# Side Chains at a Minibinder Interface

Our target is an Rha family transcriptional regulator from Sphingomonadaceae.

Here is its sequence: MLTDADIIIDGLGGTSAVAKMVKSPTSTVHSWRKNGIPAARLDHMKLAAKKARKPWPSVSHAHSSACDAVPAGDARSVAERISA

And here is our starting minibinder: SPKAERLLRKLDRLRVRTLEVYNEARAASPSEKKKLERDLRSLMRDILEIADEFEANKDLSDEDREEGQDILDGVVSLWLSIEKDIRALN

Backbone model:
Amino acid sequence: MLTDADIIIDGLGGTSAVAKMVKSPTSTVHSWRKNGIPAARLDHMKLAAKKARKPWPSVSHAHSSACDAVPAGDARSVAERISA
Amino acid sequence: SPKAERLLRKLDRLRVRTLEVYNEARAASPSEKKKLERDLRSLMRDILEIADEFEANKDLSDEDREEGQDILDGVVSLWLSIEKDIRALN
Repeated sequence: MLTDADIIIDGLGGTSAVAKMVKSPTSTVHSWRKNGIPAARLDHMKLAAKKARKPWPSVSHAHSSACDAVPAGDARSVAERISA
Repeated sequence: SPKAERLLRKLDRLRVRTLEVYNEARAASPSEKKKLERDLRSLMRDILEIADEFEANKDLSDEDREEGQDILDGVVSLWLSIEKDIRALN
């Protein structure tokens, strides 16, 4: 299930990119996918994205179950092709 | 390497464009459905092209490979979310 936190983290370049952005451990950022992003961290991320000239994901009308299955096969297949 | 830098910049531009289409799809009216379907196909074509370019580049460091994989995973995740939003347009 894709949460608002998943959309924001994935839109900003993934867990490791966000971890570097906010100077937090990758495990902490990963946990936000389930727990939500703390409001102070979210404000920090918005400012960092603005300084980097990156767009911000629109989550104002978040779908509560937009996708029941993650097509991990397709995503991993594409990504695996670049990790020779 | 210069090739890795160019590919990562290309991937970052794809990420930005994917986010723009994502935001458009969430605000879209049904009259925009056909345009968004074209955008979705164009995004997947570009995703596959960049994945092929990364596969062909033997000079990727482990760090560049991880960065590219994280971005590509996120782009595909957003792509699927866009497709679902477009299907919901009446």

Every structure and binding effect we discuss is computed, and none is measured at the bench.

## Helices 3 and 1

We begin on the binder's helix 3, changing aspartate 70 to glutamate and isoleucine 71 to arginine. Predicted binding is reduced. Neither design can be placed reliably on the target, so contacts offer no explanation. The start remains our baseline, the best design so far, on which each step is built and judged.

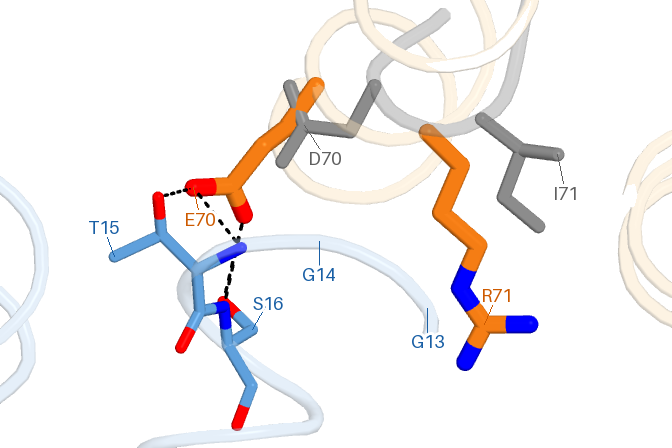
Aspartate 70 to glutamate and isoleucine 71 to arginine, with old side chains gray, new ones orange, and target Gly13 through Ser16 blue. In every panel, a dashed line is a polar contact in that particular model; the description keeps to bonds found in a majority of the models.

Next we pair leucine 19 to tyrosine, on helix 1, with leucine 72 to tyrosine, on helix 3. This reduces predicted binding. Both mutations add aromatic bulk, but we have no dependable complex and cannot separate their effects.

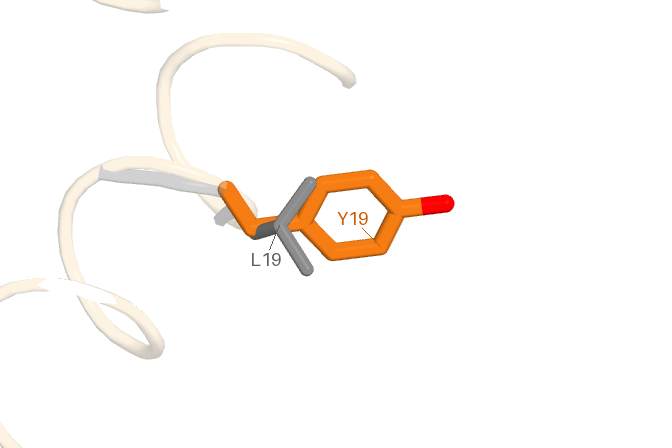
Leucine 19 to tyrosine, with the old binder overlaid on the new pose and no target residue nearby.

What about aspartate 85 to histidine, on helix 3? Predicted binding is essentially unchanged. The histidine finds no consistent partner on the target, and we keep the aspartate.

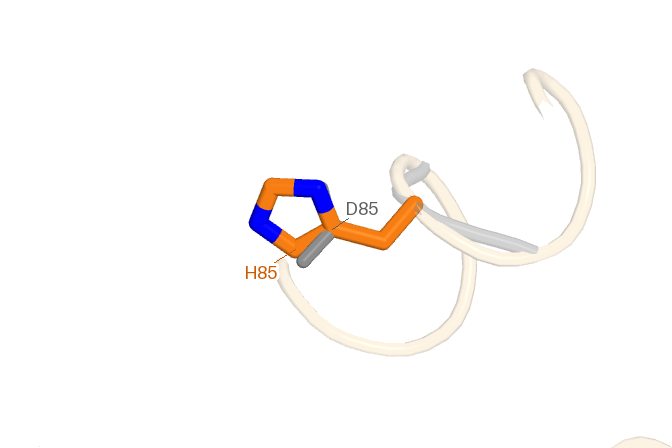
Aspartate 85 to histidine, with the old binder overlaid on the new pose and no target residue in range.

On helix 1, we take asparagine 23 to serine, and predicted binding is reduced. Serine has a shorter reach for hydrogen bonding, though the binder's placement is too uncertain to say whether that is the cause.

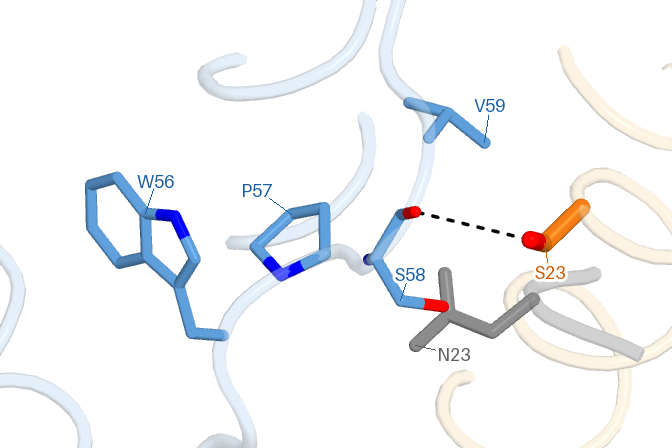
Asparagine 23 to serine, beside target Trp56 through Val59.

Now we change isoleucine 71 to threonine and glycine 74 to arginine. The result is reduced predicted binding. This stretch of helix 3 becomes more polar, but again there are no trustworthy contacts to compare.

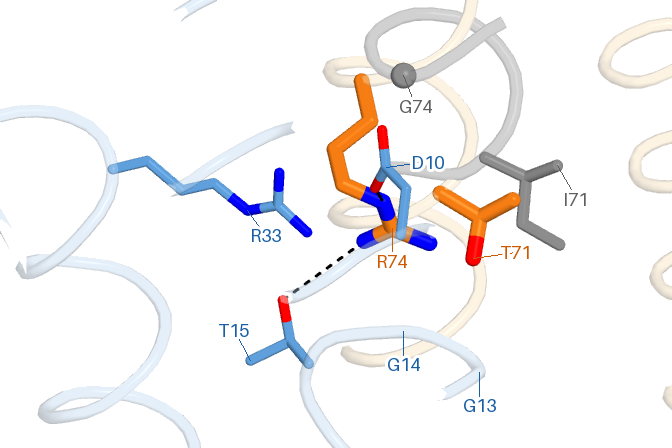
Isoleucine 71 to threonine and glycine 74 to arginine, near target Asp10, Gly13 and Arg33.

Farther along that helix, leucine 80 to methionine leaves predicted binding about the same. One hydrophobic side chain replaces another, the docking stays unresolved, and the start is still our baseline.

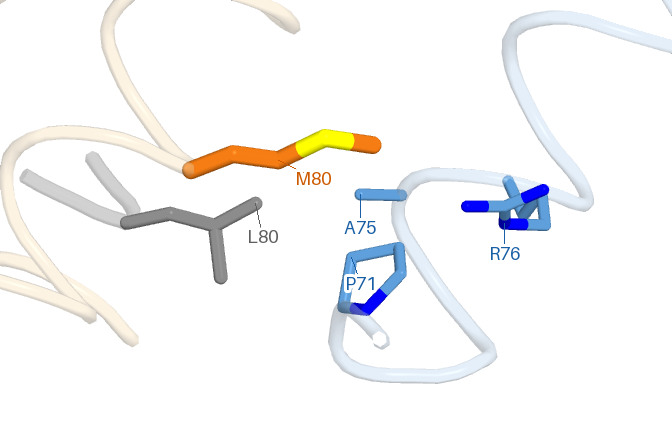
Leucine 80 to methionine, with target Pro71, Ala75 and Arg76.

## Around the target's Pro55 and Pro57

We return to helix 1 for leucine 19 to valine. Predicted binding is improved. Where the leucine design has no clear placement, this one settles with binder Val19 against target Gly11, Pro55 and Pro57. Glycine and proline rings offer a compact packing surface, and a shorter hydrophobic side chain plausibly lets the helix sit closer to it. Val19 joins the baseline.

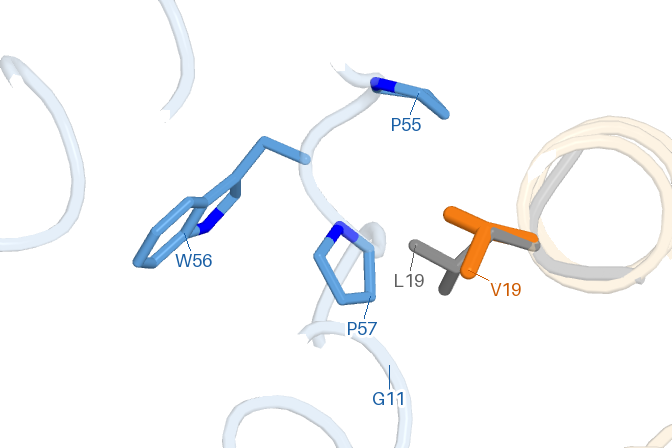
Leucine 19 to valine, with the old binder overlaid on the new pose, near target Gly11, Pro55 and Pro57.

One turn away, we try valine 16 to leucine, which reduces predicted binding. Binder Val16 rests on target Pro55, whereas with leucine the complex is no longer well defined. The longer side chain may crowd the proline, so we keep valine.

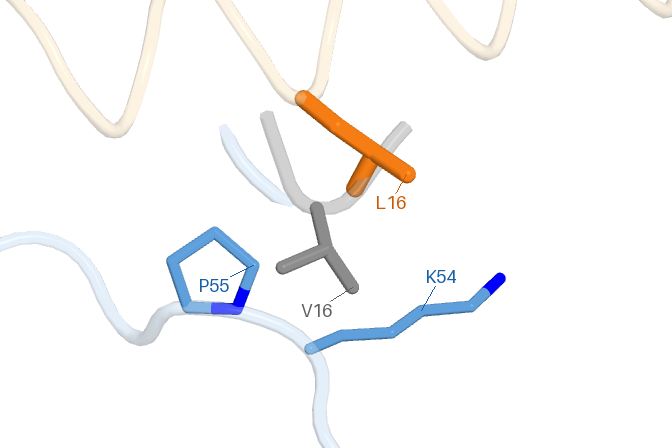
Valine 16 to leucine, beside target Lys54 and Pro55.

## Helix 2 and its neighbours

Our next step is methionine 44 to arginine, on helix 2. Predicted binding is greatly improved. The methionine has no lasting contact, but binder Arg44 hydrogen-bonds to the backbone of target Arg81 and Ile82 and lies against Ile82. Arginine seems suited to both jobs: its tip donates hydrogen bonds to backbone carbonyls, and its long stem can pack.

The binder also shifts, and its Val76 now meets target Ala79, so some of the benefit may arise elsewhere. We carry Arg44 forward.

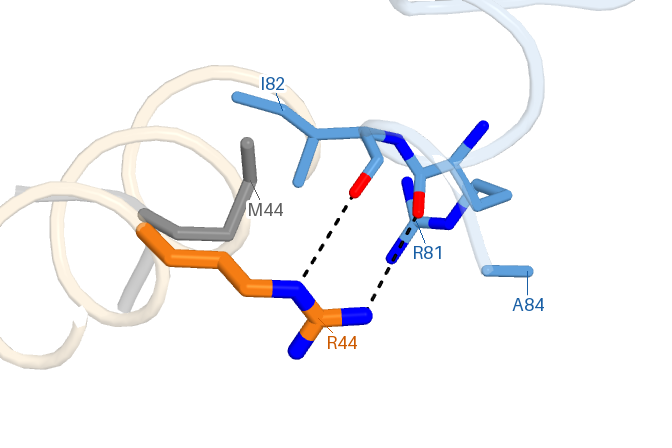
Methionine 44 to arginine, with the old binder overlaid on the new pose, near target Arg81, Ile82 and Ala84.

On helix 3, we combine glutamate 66 to glutamine with lysine 84 to arginine. Predicted binding holds level. Either residue at 66 only grazes target Ser16. Binder Arg84 keeps the lysine's contact with target Cys67 and adds Met1, while binder Leu48 picks up target Val78. Extra contacts need not make a better design, and the baseline stands.

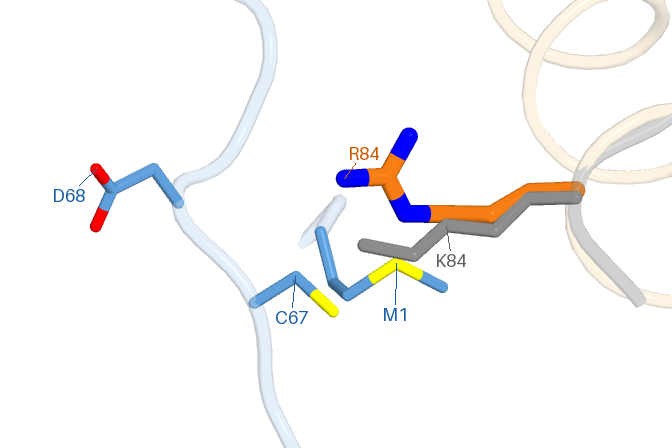
Lysine 84 to arginine, with target Met1, Cys67 and Asp68.

Now consider valine 19 to arginine with arginine 26 to leucine, both on helix 1. Predicted binding is sharply reduced, and the binder loses its defined position. A long, charged side chain probably fits poorly where valine meets target Gly11 and the two prolines. But we also remove binder Arg26, which skims the target loop between Ser58 and His63, so either mutation could be responsible.

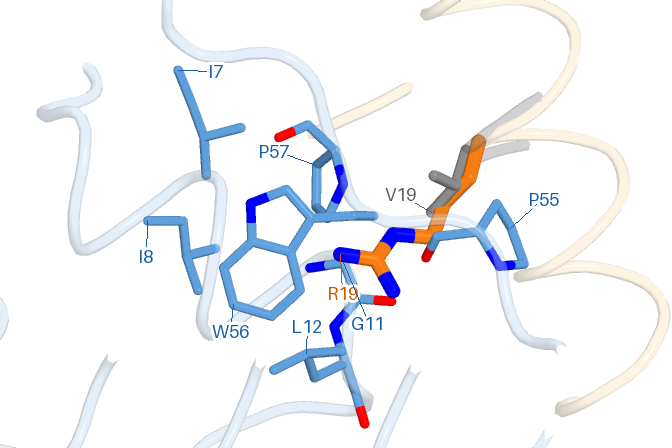
Valine 19 to arginine, with the variant overlaid on the earlier pose, near target Gly11, Pro55 and Pro57.

Then comes valine 19 to isoleucine, together with tryptophan 79 to phenylalanine on helix 3. Here too, predicted binding is greatly reduced. Both positions keep their target partners: Gly11, Pro55 and Pro57 for position 19, and Ile82 for position 79.

Elsewhere, binder Glu20 loses target Pro55 and binder Val76 loses target Ala79. Meanwhile, binder Leu48 gains target Val78 and Ala79, and binder Leu72 also reaches Val78. Altered side-chain sizes may disturb the fit, but these exchanges do not explain so large a loss or tell us which mutation causes it. We keep neither.

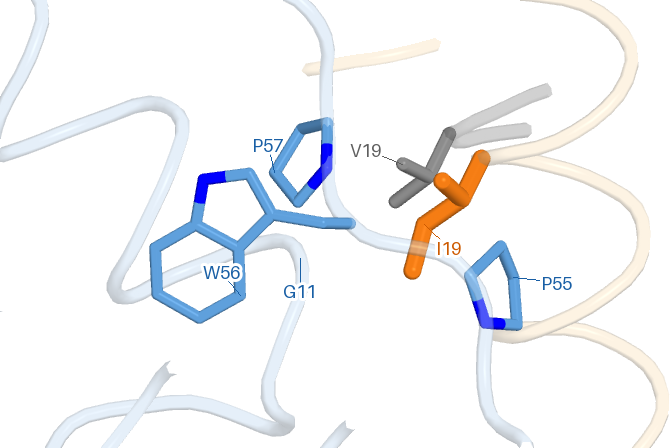
Valine 19 to isoleucine, beside target Gly11, Pro55, Trp56 and Pro57.

## Helix 3 and the wider interface

Next we change serine 77 to arginine and serine 81 to leucine. The pair improves predicted binding. Binder Ser77 contacts target Leu2; arginine keeps that contact, adds target Val70 and forms a salt bridge with target Asp10, although it also approaches the like charge of target Arg33. Binder Ser81 only brushes target Leu2, whereas leucine nestles against both Leu2 and Ile7.

Over on helix 1, binder Tyr22 gains packing with target Pro57 and Ser58, plus a hydrogen bond to the Ser58 backbone. The larger side chains appear to reach partners that serine cannot, though we cannot divide the credit. Both enter the baseline.

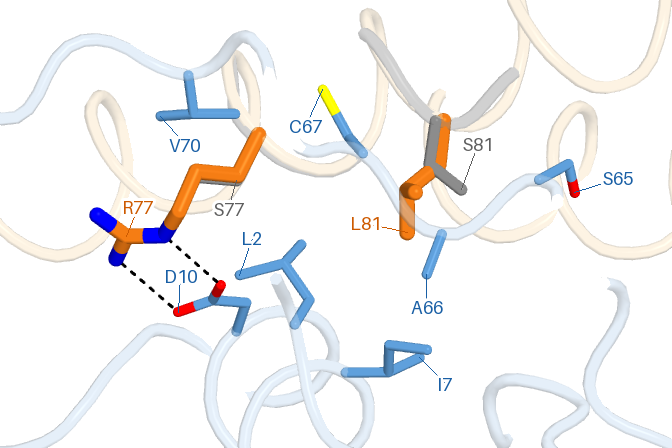
Serine 77 to arginine and serine 81 to leucine, with target Leu2, Ile7, Asp10 and Val70.

In this setting we revisit leucine 80 to methionine. Predicted binding is again about unchanged. Leucine sits against target Val70 and methionine against target Ala79, apparently an even trade of hydrophobic contacts. Leucine stays.

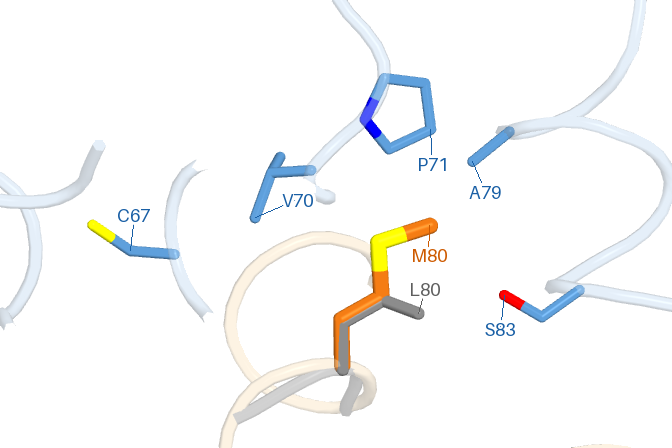
Leucine 80 to methionine, near target Val70, Pro71 and Ala79.

Suppose we change arginine 26 to tryptophan and glycine 74 to arginine. We see a large reduction in predicted binding, and the docking becomes uncertain. In the baseline, binder Arg26 hydrogen-bonds to the backbone of target Ser60 and His61 and leans on His63, an arrangement a rigid tryptophan may not reproduce. Binder Gly74 lies just within reach of target Asp10, where arginine might lack room. The pairing leaves both explanations open.

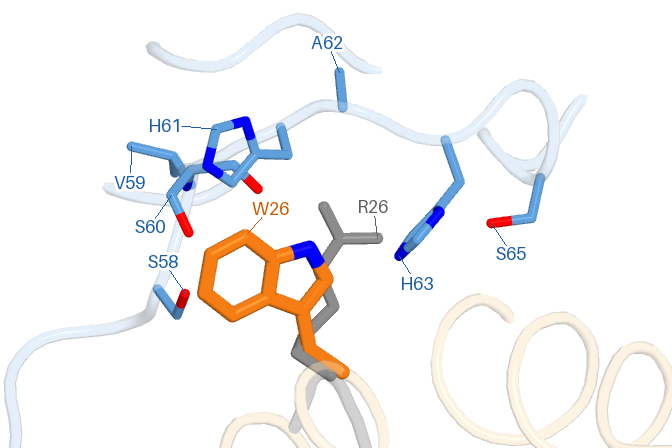
Arginine 26 to tryptophan, with the variant overlaid on the earlier pose, near target Ser60, His61 and His63.

On helix 2, glutamate 55 to alanine makes no appreciable difference to predicted binding. Neither side chain engages the target consistently. Binder Leu48, Leu72 and Val76 gain contacts with target Ala79, Val78 and Arg81, respectively, without evident benefit, so the baseline holds.

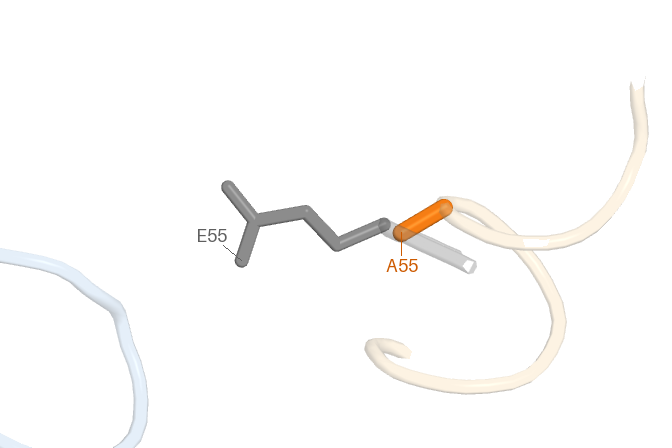
Glutamate 55 to alanine, with no target residue close enough to show.

Back on helix 3, we take lysine 84 to glutamate. Predicted binding is effectively unchanged. Lysine makes only glancing contact with target Ala66, Cys67 and Asp68. Glutamate hydrogen-bonds to target His63 and rests on Ala66, and binder Leu81 also reaches His63. The position seems to tolerate either charge, and we retain lysine.

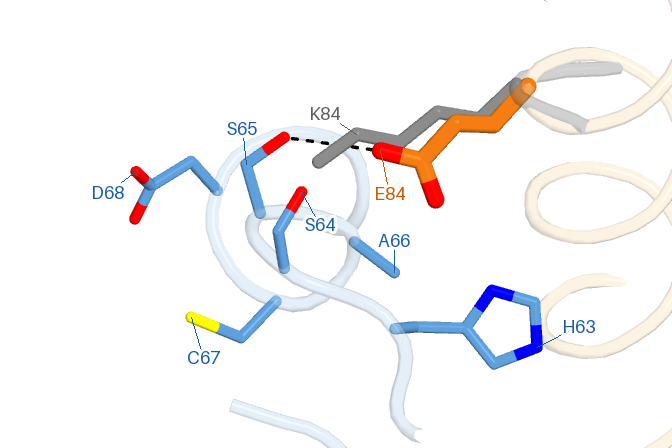
Lysine 84 to glutamate, alongside target His63 through Asp68.

## The interface as a whole

Our best design carries leucine 19 to valine, methionine 44 to arginine, serine 77 to arginine and serine 81 to leucine. Its predicted binding is greatly improved over the start, and its interface is modelled with confidence.

Here is its sequence: SPKAERLLRKLDRLRVRTVEVYNEARAASPSEKKKLERDLRSLRRDILEIADEFEANKDLSDEDREEGQDILDGVVRLWLLIEKDIRALN

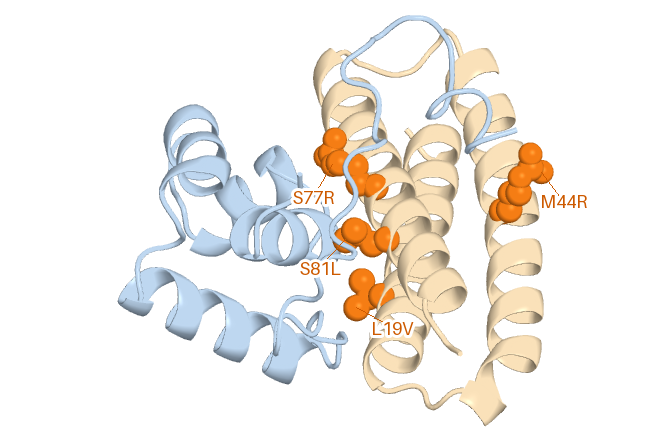
The whole complex, with the target pale blue, the binder pale orange, and side chains that differ from the start as orange spheres.

So what does this target want? On helix 1, the predictions favor compact valines at 16 and 19 against the target's Pro55 region. Beside them, binder Tyr22, Asn23 and Arg26 hydrogen-bond to the target's loop backbone. On helix 2, they favor arginine at 44, the largest gain from a single mutation, reaching the backbone of target Arg81 and Ile82.

On helix 3, they favor arginine at 77 together with leucine at 81, matching target Asp10 and the hydrophobic Leu2 and Ile7. Modelled salt bridges also link binder Asp12 to target Lys54, binder Asp52 to target Arg81, and binder Glu63 and Glu67 to target Lys20, though no step tests them.

The mutations tried at 55, 66, 80, 84 and 85 matter little. The predictions argue against leucine at 16 or 19 and against shortening Asn23 to serine. More tentatively, since those mutations come in pairs, they discourage other large residues at 19 and replacing Arg26, Ile71, Gly74 or Trp79.